# Side chain swaps in a nanobody against a cupin

The target was a cupin from Alphaproteobacteria.

Target sequence: MTMPTVSLFEQAAELAHAVLADWGAVPEPLGDEISHTSGRILTGGGGQFPESGYWRCTPGSWRCEIARAEFCQFLEGECTYTSDDGEIIEIRGGDTAWFPEGWKGRCDVRRTMGKTYVIL

Starting nanobody, numbered sequentially along the chain: QVQLVESGGGLVQAGGSLRLSCAASRSVNNIYTMGWYRQAPGKQRELVADISIGGGTNYADSVKGRFTIARDNAKNTAYLQMNSLKPEDTAVYYCNAELGGNHGTLLWGQGTQVTVSS

In silico complex, binder last:
């Protein structure tokens, strides 16, 4: 029986400058400027949850429906999440957020976002 | 805007077969899981089957051995082969896709009716 191993992002904030895997444009853009995403998996992925990693998202607006509860540690950027019920959440680098499963709304990204995250 | 399109539903006799397709727009990337849910009148929407990008599958107990899910990652398309259909399989079948890295975003199709007559 082998011991489980640790997965590590050394200096995660430096991923803001790294070459990341292309995760494509957001699927439901809401305006002319289309956000593009990229990232790097730390654990899980490929449909295996929990998933953790680093995510980058460029400016644009997009429809967001949260399928699984998610912990986010934002490291850079500026964006606004607006729920379908009208709740407005401003996010900047340094903010920590928990998105419950079933949250629905939109995201308006003004400065490129970078976060580490865990999707349960 | 709808990014998933279902097809293949219809009316079929009990014991018959149907094949559902769900095609995601080419602009949708990073699809981890595709699957089908169904909703019969007066009932809650329930999972029928799903398939991960790596090929792992899950099936509801009520359809195991009768339904087979597959996906073609190059075409962003999933297929549900439904054999030995029963009247209790009658429902609107909804495709969904779960995207990775995008807050676990879940996309839904508009649904396709499957009706199984006795």
């Amino acid at each position: 029986m082998t011991m489980p191993t640790v997965s590590l992002f050394e200096q995660a904030a430096e991923l803001a400058h790294a070459v990341l895997a292309d995760w494509g444009a957001v699927p439901e853009p809401l305006g002319d400027e289309i956000s593009h995403t990229s990232g790097r998996i730390l654990t899980g992925g490929g449909g295996q949850f929990p998933e953790s990693g680093y995510w980058r998202c460029t400016p644009g607006s997009w429809r967001c429906e949260i399928a699984r509860a998610e912990f986010c540690q934002f490291l850079e950027g500026e964006c606004t999440y607006t729920s379908d019920d009208g709740e407005i959440i401003e996010i900047r680098g340094g903010d920590t957020a928990w998105f419950p499963e079933g949250w629905k709304g939109r995201c308006d990204v003004r400065r490129t976002m970078g976060k580490t995250y865990v999707i349960l | 805007q709808v990014q998933l399109v279902e097809s293949g539903g219809g009316l079929v006799q009990a014991g018959g077969s149907l094949r559902l397709s769900c095609a995601a727009s080419r602009s949708v990337n990073n699809i981890y899981t595709m699957g089908w849910y169904r909703q019969a009148p007066g009932k809650q929407r329930e999972l029928v089957a799903d398939i991960s990008i790596g090929g792992g599958t899950n099936y509801a107990d009520s359809v195991k051995g009768r339904f087979t899910i597959a996906r073609d990652n190059a075409k962003n398309t999933a297929y549900l082969q439904m054999n030995s259909l029963k009247p209790e399989d009658t429902a609107v079948y909804y495709c969904n896709a779960e995207l990775g890295g995008n807050h676990g975003t879940l996309l839904w199709g508009q649904g396709t009716q499957v009706t199984v007559s006795s």

All structures and binding effects described here were computed, and none were measured.

## Round 1

Binder glutamate 98 went to glutamine and glycine 100 to histidine, both in the CDR3 loop. Glu98 had touched the target's Phe49 and Ala67 and formed a salt bridge with Arg68, while Gly100 grazed target Glu51. Where these swaps were made, predicted affinity slipped. No reliable pose emerged, though losing the charge pair may have contributed.

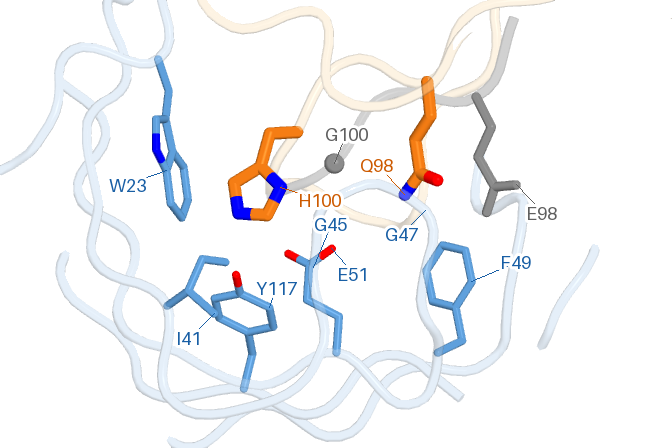
Glutamate 98 to glutamine and glycine 100 to histidine, with old side chains gray, new ones orange, and target residues including Phe49 and Glu51 blue. Dashes in these pictures mark polar contacts in a single prediction; the text counts only contacts that most of the models share.

## Round 2

Histidine 103 became lysine and leucine 106 became tryptophan. His103 had nestled among the target's Trp62, Cys64, Ile66 and Phe99, hydrogen bonding to Glu70, Tyr81 and Lys115. Leu106 had rested on target Ala67. For this pair, predicted binding was lower. The pose was uncertain, but a flexible lysine might poorly replace a ring with such specific partners.

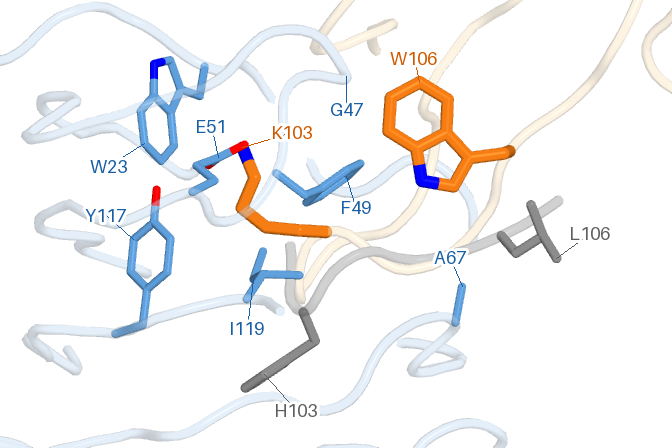
Histidine 103 to lysine and leucine 106 to tryptophan, with target Phe49, Glu51 and Ala67.

## Round 3

This round tried asparagine 29 to tyrosine in CDR1, plus asparagine 102 to phenylalanine. Asn29 had lain against the target's Trp23 and Gly24, and Asn102 had hydrogen bonded to its Trp55. Binding dropped, per the model. The binder could not be placed confidently, although phenylalanine's side chain cannot supply that bond.

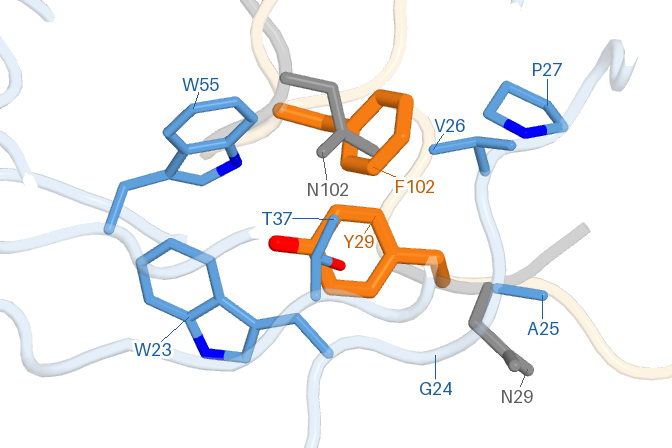
Asparagine 29 to tyrosine and asparagine 102 to phenylalanine, with target Trp23, Gly24 and Trp55.

## Round 4

Serine 52, a CDR2 residue without a lasting target contact, became threonine, and the well-connected histidine 103 again became lysine. With these swaps, predicted affinity slipped. There was no dependable pose. Lysine 103 was shared with round 2, making it a suspect, but it was never tested alone.

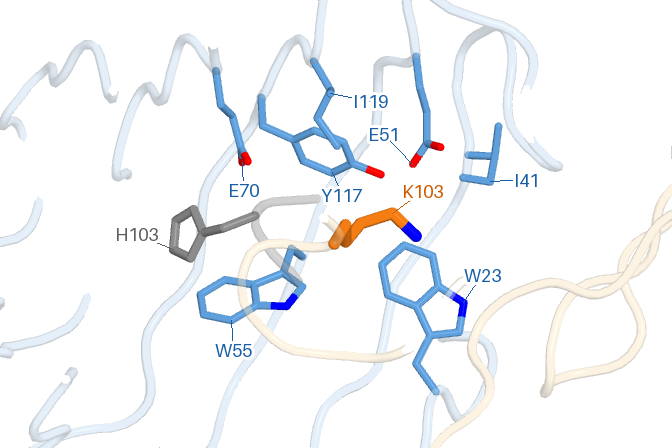
Histidine 103 to lysine, with target Trp55, Glu70 and Tyr117.

## Round 5

Tyrosine 32 went to leucine and glutamate 98 to asparagine. Tyr32 had covered the target's Gly45–Gly47 loop and hydrogen bonded to its Glu51, while Glu98 paired with target Arg68. Computed binding was lower for this variant. No clear pose formed, perhaps because both a flat ring and a salt bridge were gone. The starting design remained the reference.

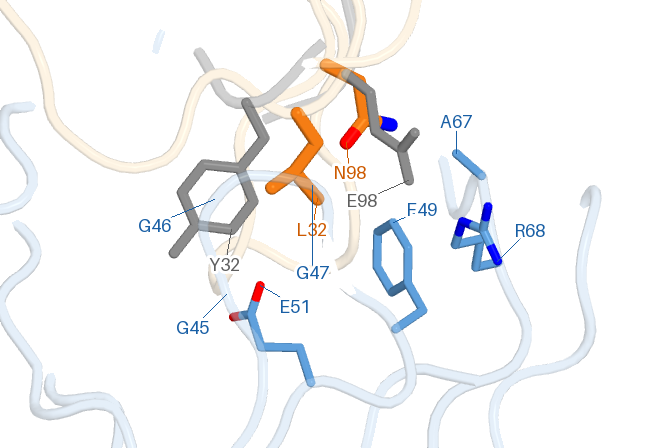
Tyrosine 32 to leucine and glutamate 98 to asparagine, with target Gly45–Gly47, Glu51 and Arg68.

## Round 6

Threonine 33 became isoleucine and glycine 104 became asparagine. Thr33 had no consistent contact, and Gly104 had a backbone hydrogen bond with the target's Ala67. Binding rose sharply, per the model, and this design became the reference.

Asn104 kept that bond and added contacts with target Phe49, Arg68 and Ile119, while Ile33 just brushed Arg68. Binder Thr105 gained a hydrogen bond to the backbone of target Glu65, although Asn30 and His103 lost some packing. Asparagine plausibly filled space that glycine left empty, but the paired swaps shared the credit.

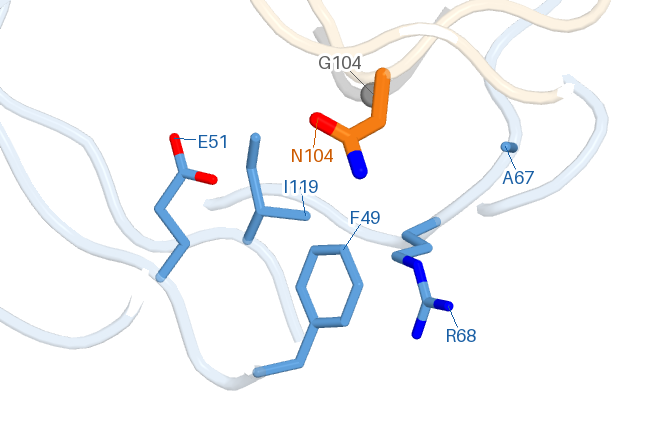
Glycine 104 to asparagine, with target Phe49, Ala67, Arg68 and Ile119.

## Round 7

Asparagine 30 went to isoleucine and glycine 101 to aspartate. Asn30 now lacked a regular partner, while Gly101's backbone hydrogen bonded to the target's Trp55. Where both were swapped, predicted affinity slipped. Ile30 grazed target Gly46, and Asp101 lay against Trp23 without the Trp55 bond. A carboxylate may have suited that aromatic surface poorly.

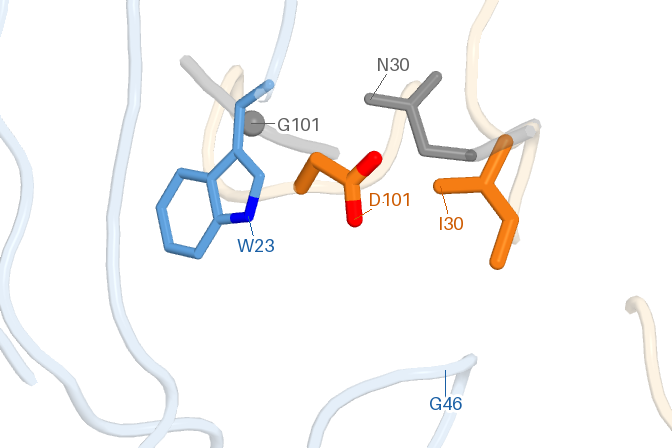
Asparagine 30 to isoleucine and glycine 101 to aspartate, with target Trp23 and Gly46.

## Round 8

Asparagine 30 to isoleucine returned, now with glutamate 98 to tyrosine. Asn30 was still unengaged, and Glu98 touched the target's Ala67 and held its salt bridge with Arg68. For this combination, predicted binding was higher, and both swaps entered the reference.

Tyr98 spread across target Phe49, Ala67 and Arg68, whereas Ile30 only skimmed Trp23. Binder Ile33 gained contact with target Gly47, and Tyr32 left Phe49. A broad ring against phenylalanine and arginine seemed to more than repay the lost salt bridge, though tyrosine was not tested alone.

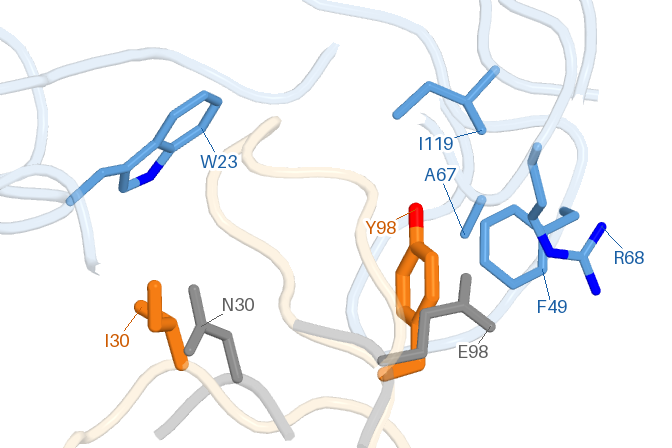
Glutamate 98 to tyrosine and asparagine 30 to isoleucine, with target Trp23, Phe49, Ala67 and Arg68.

## Round 9

This round tried isoleucine 33 back to threonine, with glycine 101 to asparagine. Ile33 had sat on the target's Gly47, and Gly101 lightly touched its Trp23, Thr37 and Trp55. Binding dropped steeply, per the model. Asn101 met Trp23, but Thr33 lost its contact and binder Ile53 left target Gly46. Looser packing along the glycine loop may have outweighed the contacts that binder Tyr32 and Leu107 regained.

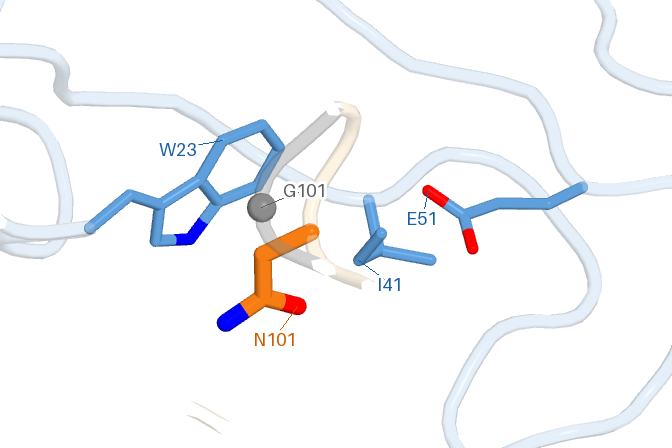
Glycine 101 to asparagine, with target Trp23, Ile41 and Glu51.

## Round 10

Tyrosine 98 became histidine and leucine 106 became isoleucine. Both had touched the target's Ala67, with Tyr98 also reaching Phe49 and Arg68. With these swaps, predicted affinity fell a long way. The pose shifted, and His98 kept only Ala67. Ile106 gained a backbone bond with target Glu65, but binder Asn102 lost its hold on target Trp55 and Glu70. The smaller ring probably covered too little surface.

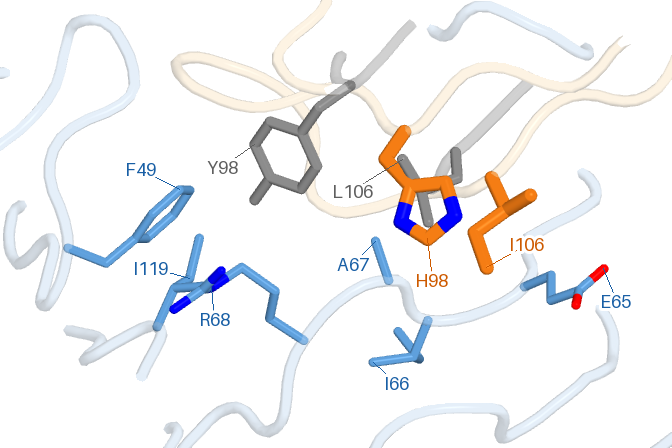
Tyrosine 98 to histidine and leucine 106 to isoleucine, with target Phe49, Glu65, Ala67 and Arg68.

## Round 11

Tyrosine 32 went to phenylalanine and asparagine 104 to arginine. Tyr32 had lined the target's glycine loop. Asn104 had touched target Arg68 and Ile119, hydrogen bonding to Glu70 and the backbones of Ala67 and Arg68. For these swaps, predicted binding was much lower. No trustworthy pose resulted, but arginine was probably too long for asparagine's close-range bonds.

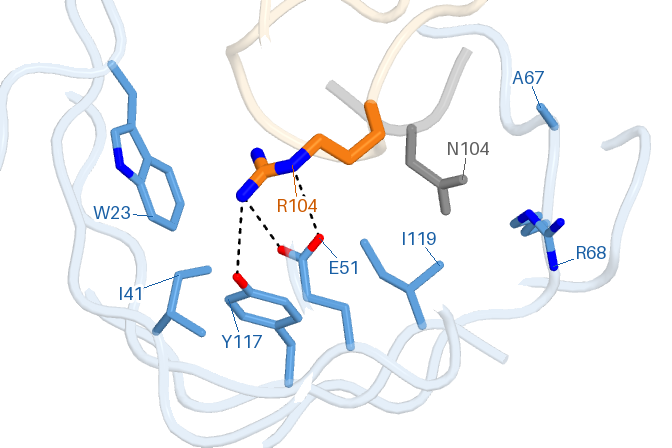
Asparagine 104 to arginine, with target Ala67, Arg68 and Ile119.

## Round 12

Isoleucine 33, against the target's Gly47, became leucine, and leucine 106, against its Ala67, became glycine. Binding dropped heavily, per the model. Leu33 made no lasting contact, and Gly106 only brushed target Glu65 and Ala67. Binder Tyr32 and Ile53 also lost glycine loop contacts, and Asn102 lost its bond to target Glu70. Isoleucine's shape may have mattered beyond its hydrophobicity, although removing Leu106's side chain could also explain the result.

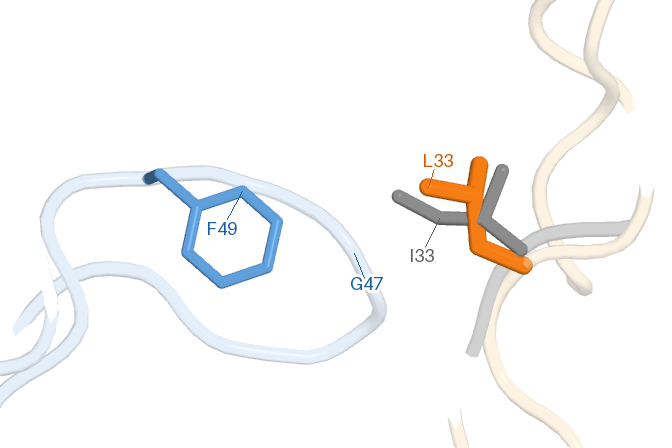
Isoleucine 33 to leucine, with target Gly47 and Phe49.

## Round 13

Isoleucine 33 to leucine was paired with asparagine 104 to arginine, changing the residues that met the target's Gly47 and its Ala67–Glu70 stretch. Where these were combined, predicted affinity plunged. The pose was unresolved, so contacts could not separate the two effects.

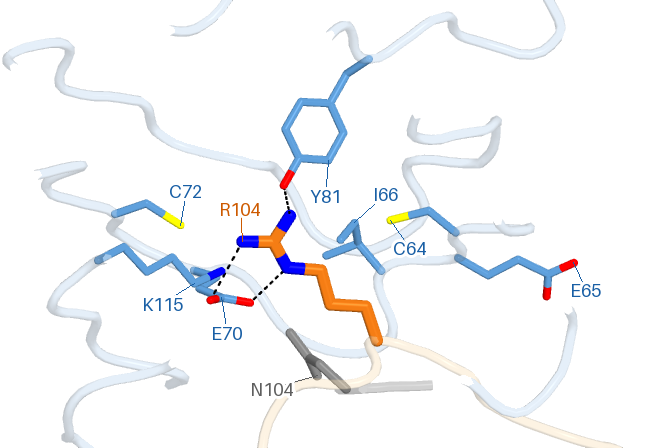
Asparagine 104 to arginine, with target Ile66, Glu70 and Lys115.

## Round 14

Serine 52 went to glycine and asparagine 104 to serine. Ser52 had only grazed the target's Gly46, while Asn104 bonded to its Ala67, Arg68 and Glu70. Computed binding was far lower for this pair. No convincing pose appeared. Serine is polar too, but may have been too short to reach the same partners.

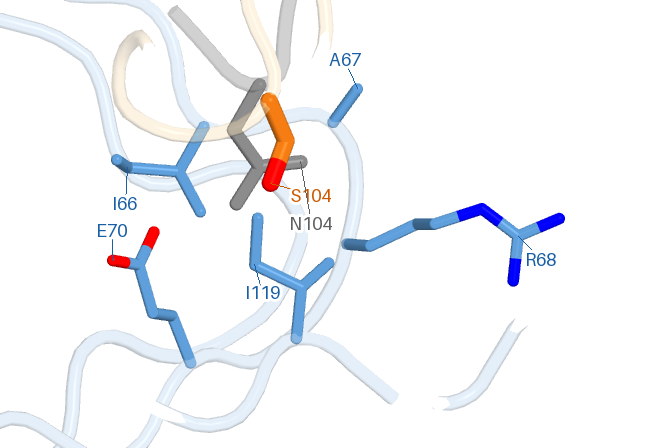
Asparagine 104 to serine, with target Ala67, Arg68 and Glu70.

## Round 15

This round tried histidine 103 to tryptophan and asparagine 104 to tyrosine. In the current reference, His103 rested on the target's Pro27, and Asn104 held its bonds around target Arg68. Binding dropped sharply, per the model. The placement was uncertain, though adjacent bulky rings could have crowded the loop.

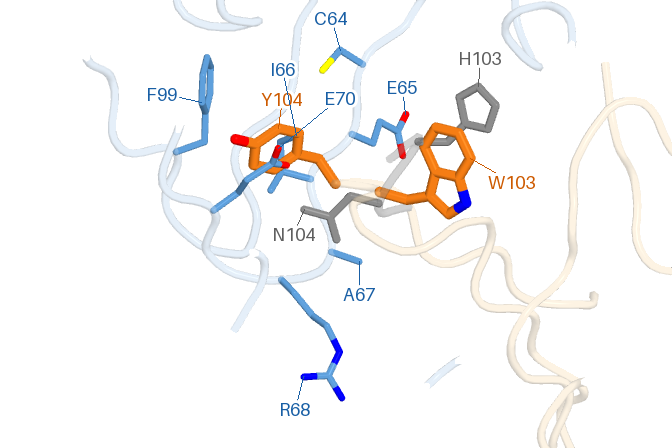
Histidine 103 to tryptophan and asparagine 104 to tyrosine, laid onto the earlier design's pose, with target Ile66, Arg68 and Glu70.

## Round 16

Tyrosine 98 reverted to glutamate and asparagine 102 became histidine. Tyr98 had covered the target's Phe49, Ala67 and Arg68. Asn102 had sat among target Trp23, Trp55 and Tyr117, hydrogen bonding to Glu70 and Lys115. With these swaps, predicted affinity fell greatly. No firm pose was found, and either the lost ring or the lost amide, which can donate and accept hydrogen bonds, could have been responsible.

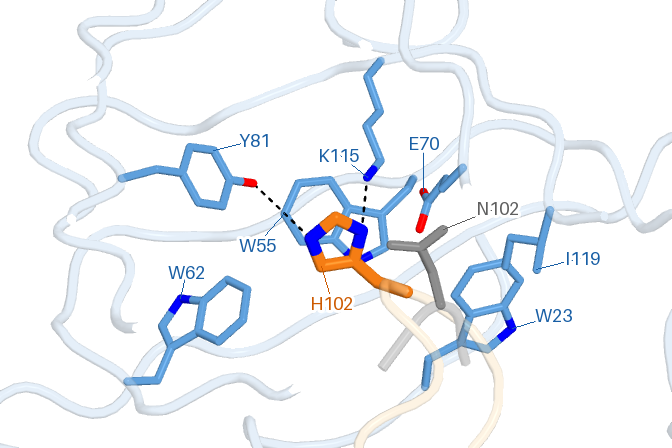
Asparagine 102 to histidine, with target Trp23, Trp55, Glu70 and Lys115.

## Round 17

Tyrosine 98, on the target's Phe49 patch, became serine, and leucine 99, on its Pro27, became methionine. For these swaps, predicted binding was much lower. Met99 kept Pro27, but Ser98 had no stable contact. The pose shifted, and binder Asn102 lost its bonds to target Glu70 and Lys115 despite new contacts elsewhere. This suggested that the ring helped position CDR3.

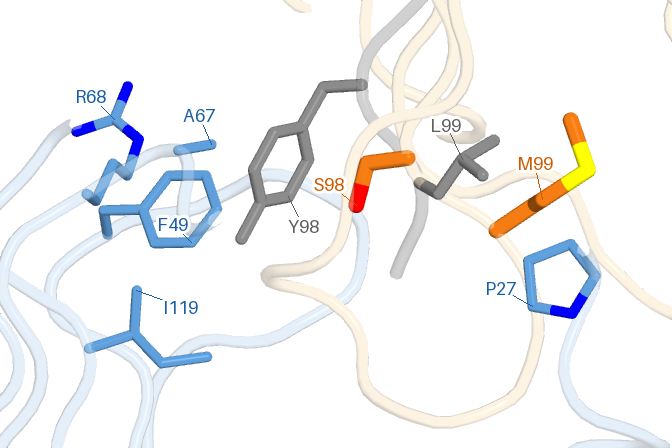
Tyrosine 98 to serine and leucine 99 to methionine, with target Pro27, Phe49 and Arg68.

## Round 18

Isoleucine 53 went to valine and threonine 105 to proline. Ile53 had leaned on the target's Gly46, and Thr105 had hydrogen bonded to its Glu65 backbone. Binding dropped steeply, per the model. Val53 scarcely reached Gly46, while Pro105 met target Pro27, Glu28 and Arg63. Binder His103 gained contacts, but Tyr98 lost target Arg68 and Asn102 lost Trp23 and Glu70. Proline, which cannot donate a hydrogen bond, may have reshaped the loop.

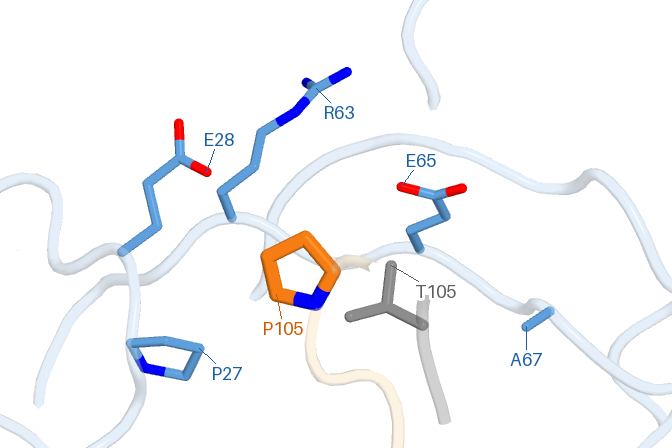
Threonine 105 to proline, with target Pro27, Glu28, Arg63 and Glu65.

## Round 19

Histidine 103 became glycine and asparagine 104 became serine. His103 had touched the target's Pro27, and Asn104 its Ala67, Arg68, Glu70 and Ile119. Where both were shortened, predicted affinity tumbled. No reliable pose remained, possibly because too little side chain was left to anchor the loop.

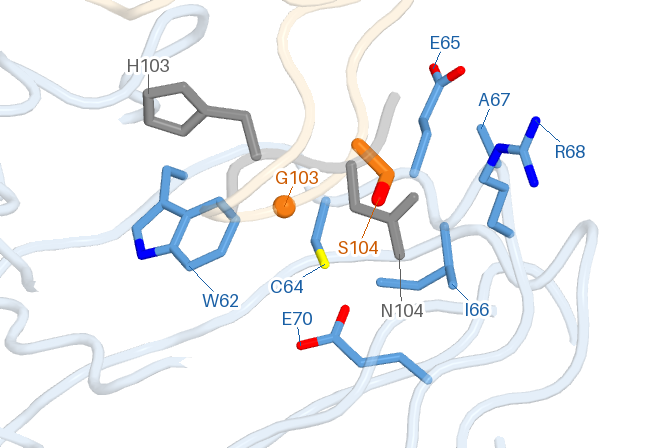
Histidine 103 to glycine and asparagine 104 to serine, with target Ala67, Arg68 and Glu70.

## What the predictions favor

The best design came from round 8 and carried Ile30, Ile33, Tyr98 and Asn104. It was predicted to bind far better than the start, with moderate confidence in its interface.

Final sequence: QVQLVESGGGLVQAGGSLRLSCAASRSVNIIYIMGWYRQAPGKQRELVADISIGGGTNYADSVKGRFTIARDNAKNTAYLQMNSLKPEDTAVYYCNAYLGGNHNTLLWGQGTQVTVSS

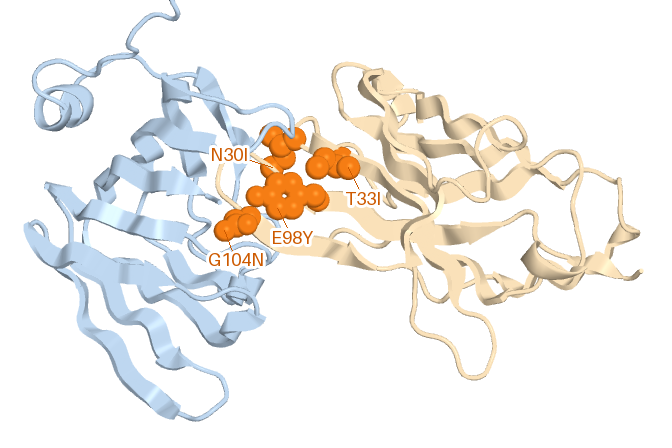
The final complex, with the target pale blue, the binder pale orange and side chains that differ from the start as orange spheres.

Because swaps came in pairs, each position's preference is an inference. CDR3 carried most of the interface. The predictions favor a large aromatic at binder position 98, across target Phe49, Ala67 and Arg68. They favor compact amides at 102 and 104, the first bonding to target Glu70 and Lys115, the second to Glu70 and the Ala67–Arg68 backbone. Binder Thr105 supplies a bond to the target's Glu65 backbone, Leu99 and His103 cover its Pro27, and Leu106 covers its Ala67.

Along the target's Gly45–Gly47 loop, the predictions favor tyrosine at binder position 32 and isoleucine at 33 and 53, with little evidence for Ile30 itself. They argue against replacing either CDR3 asparagine, shrinking Tyr98, adding a polar side chain at 101 or putting proline at 105.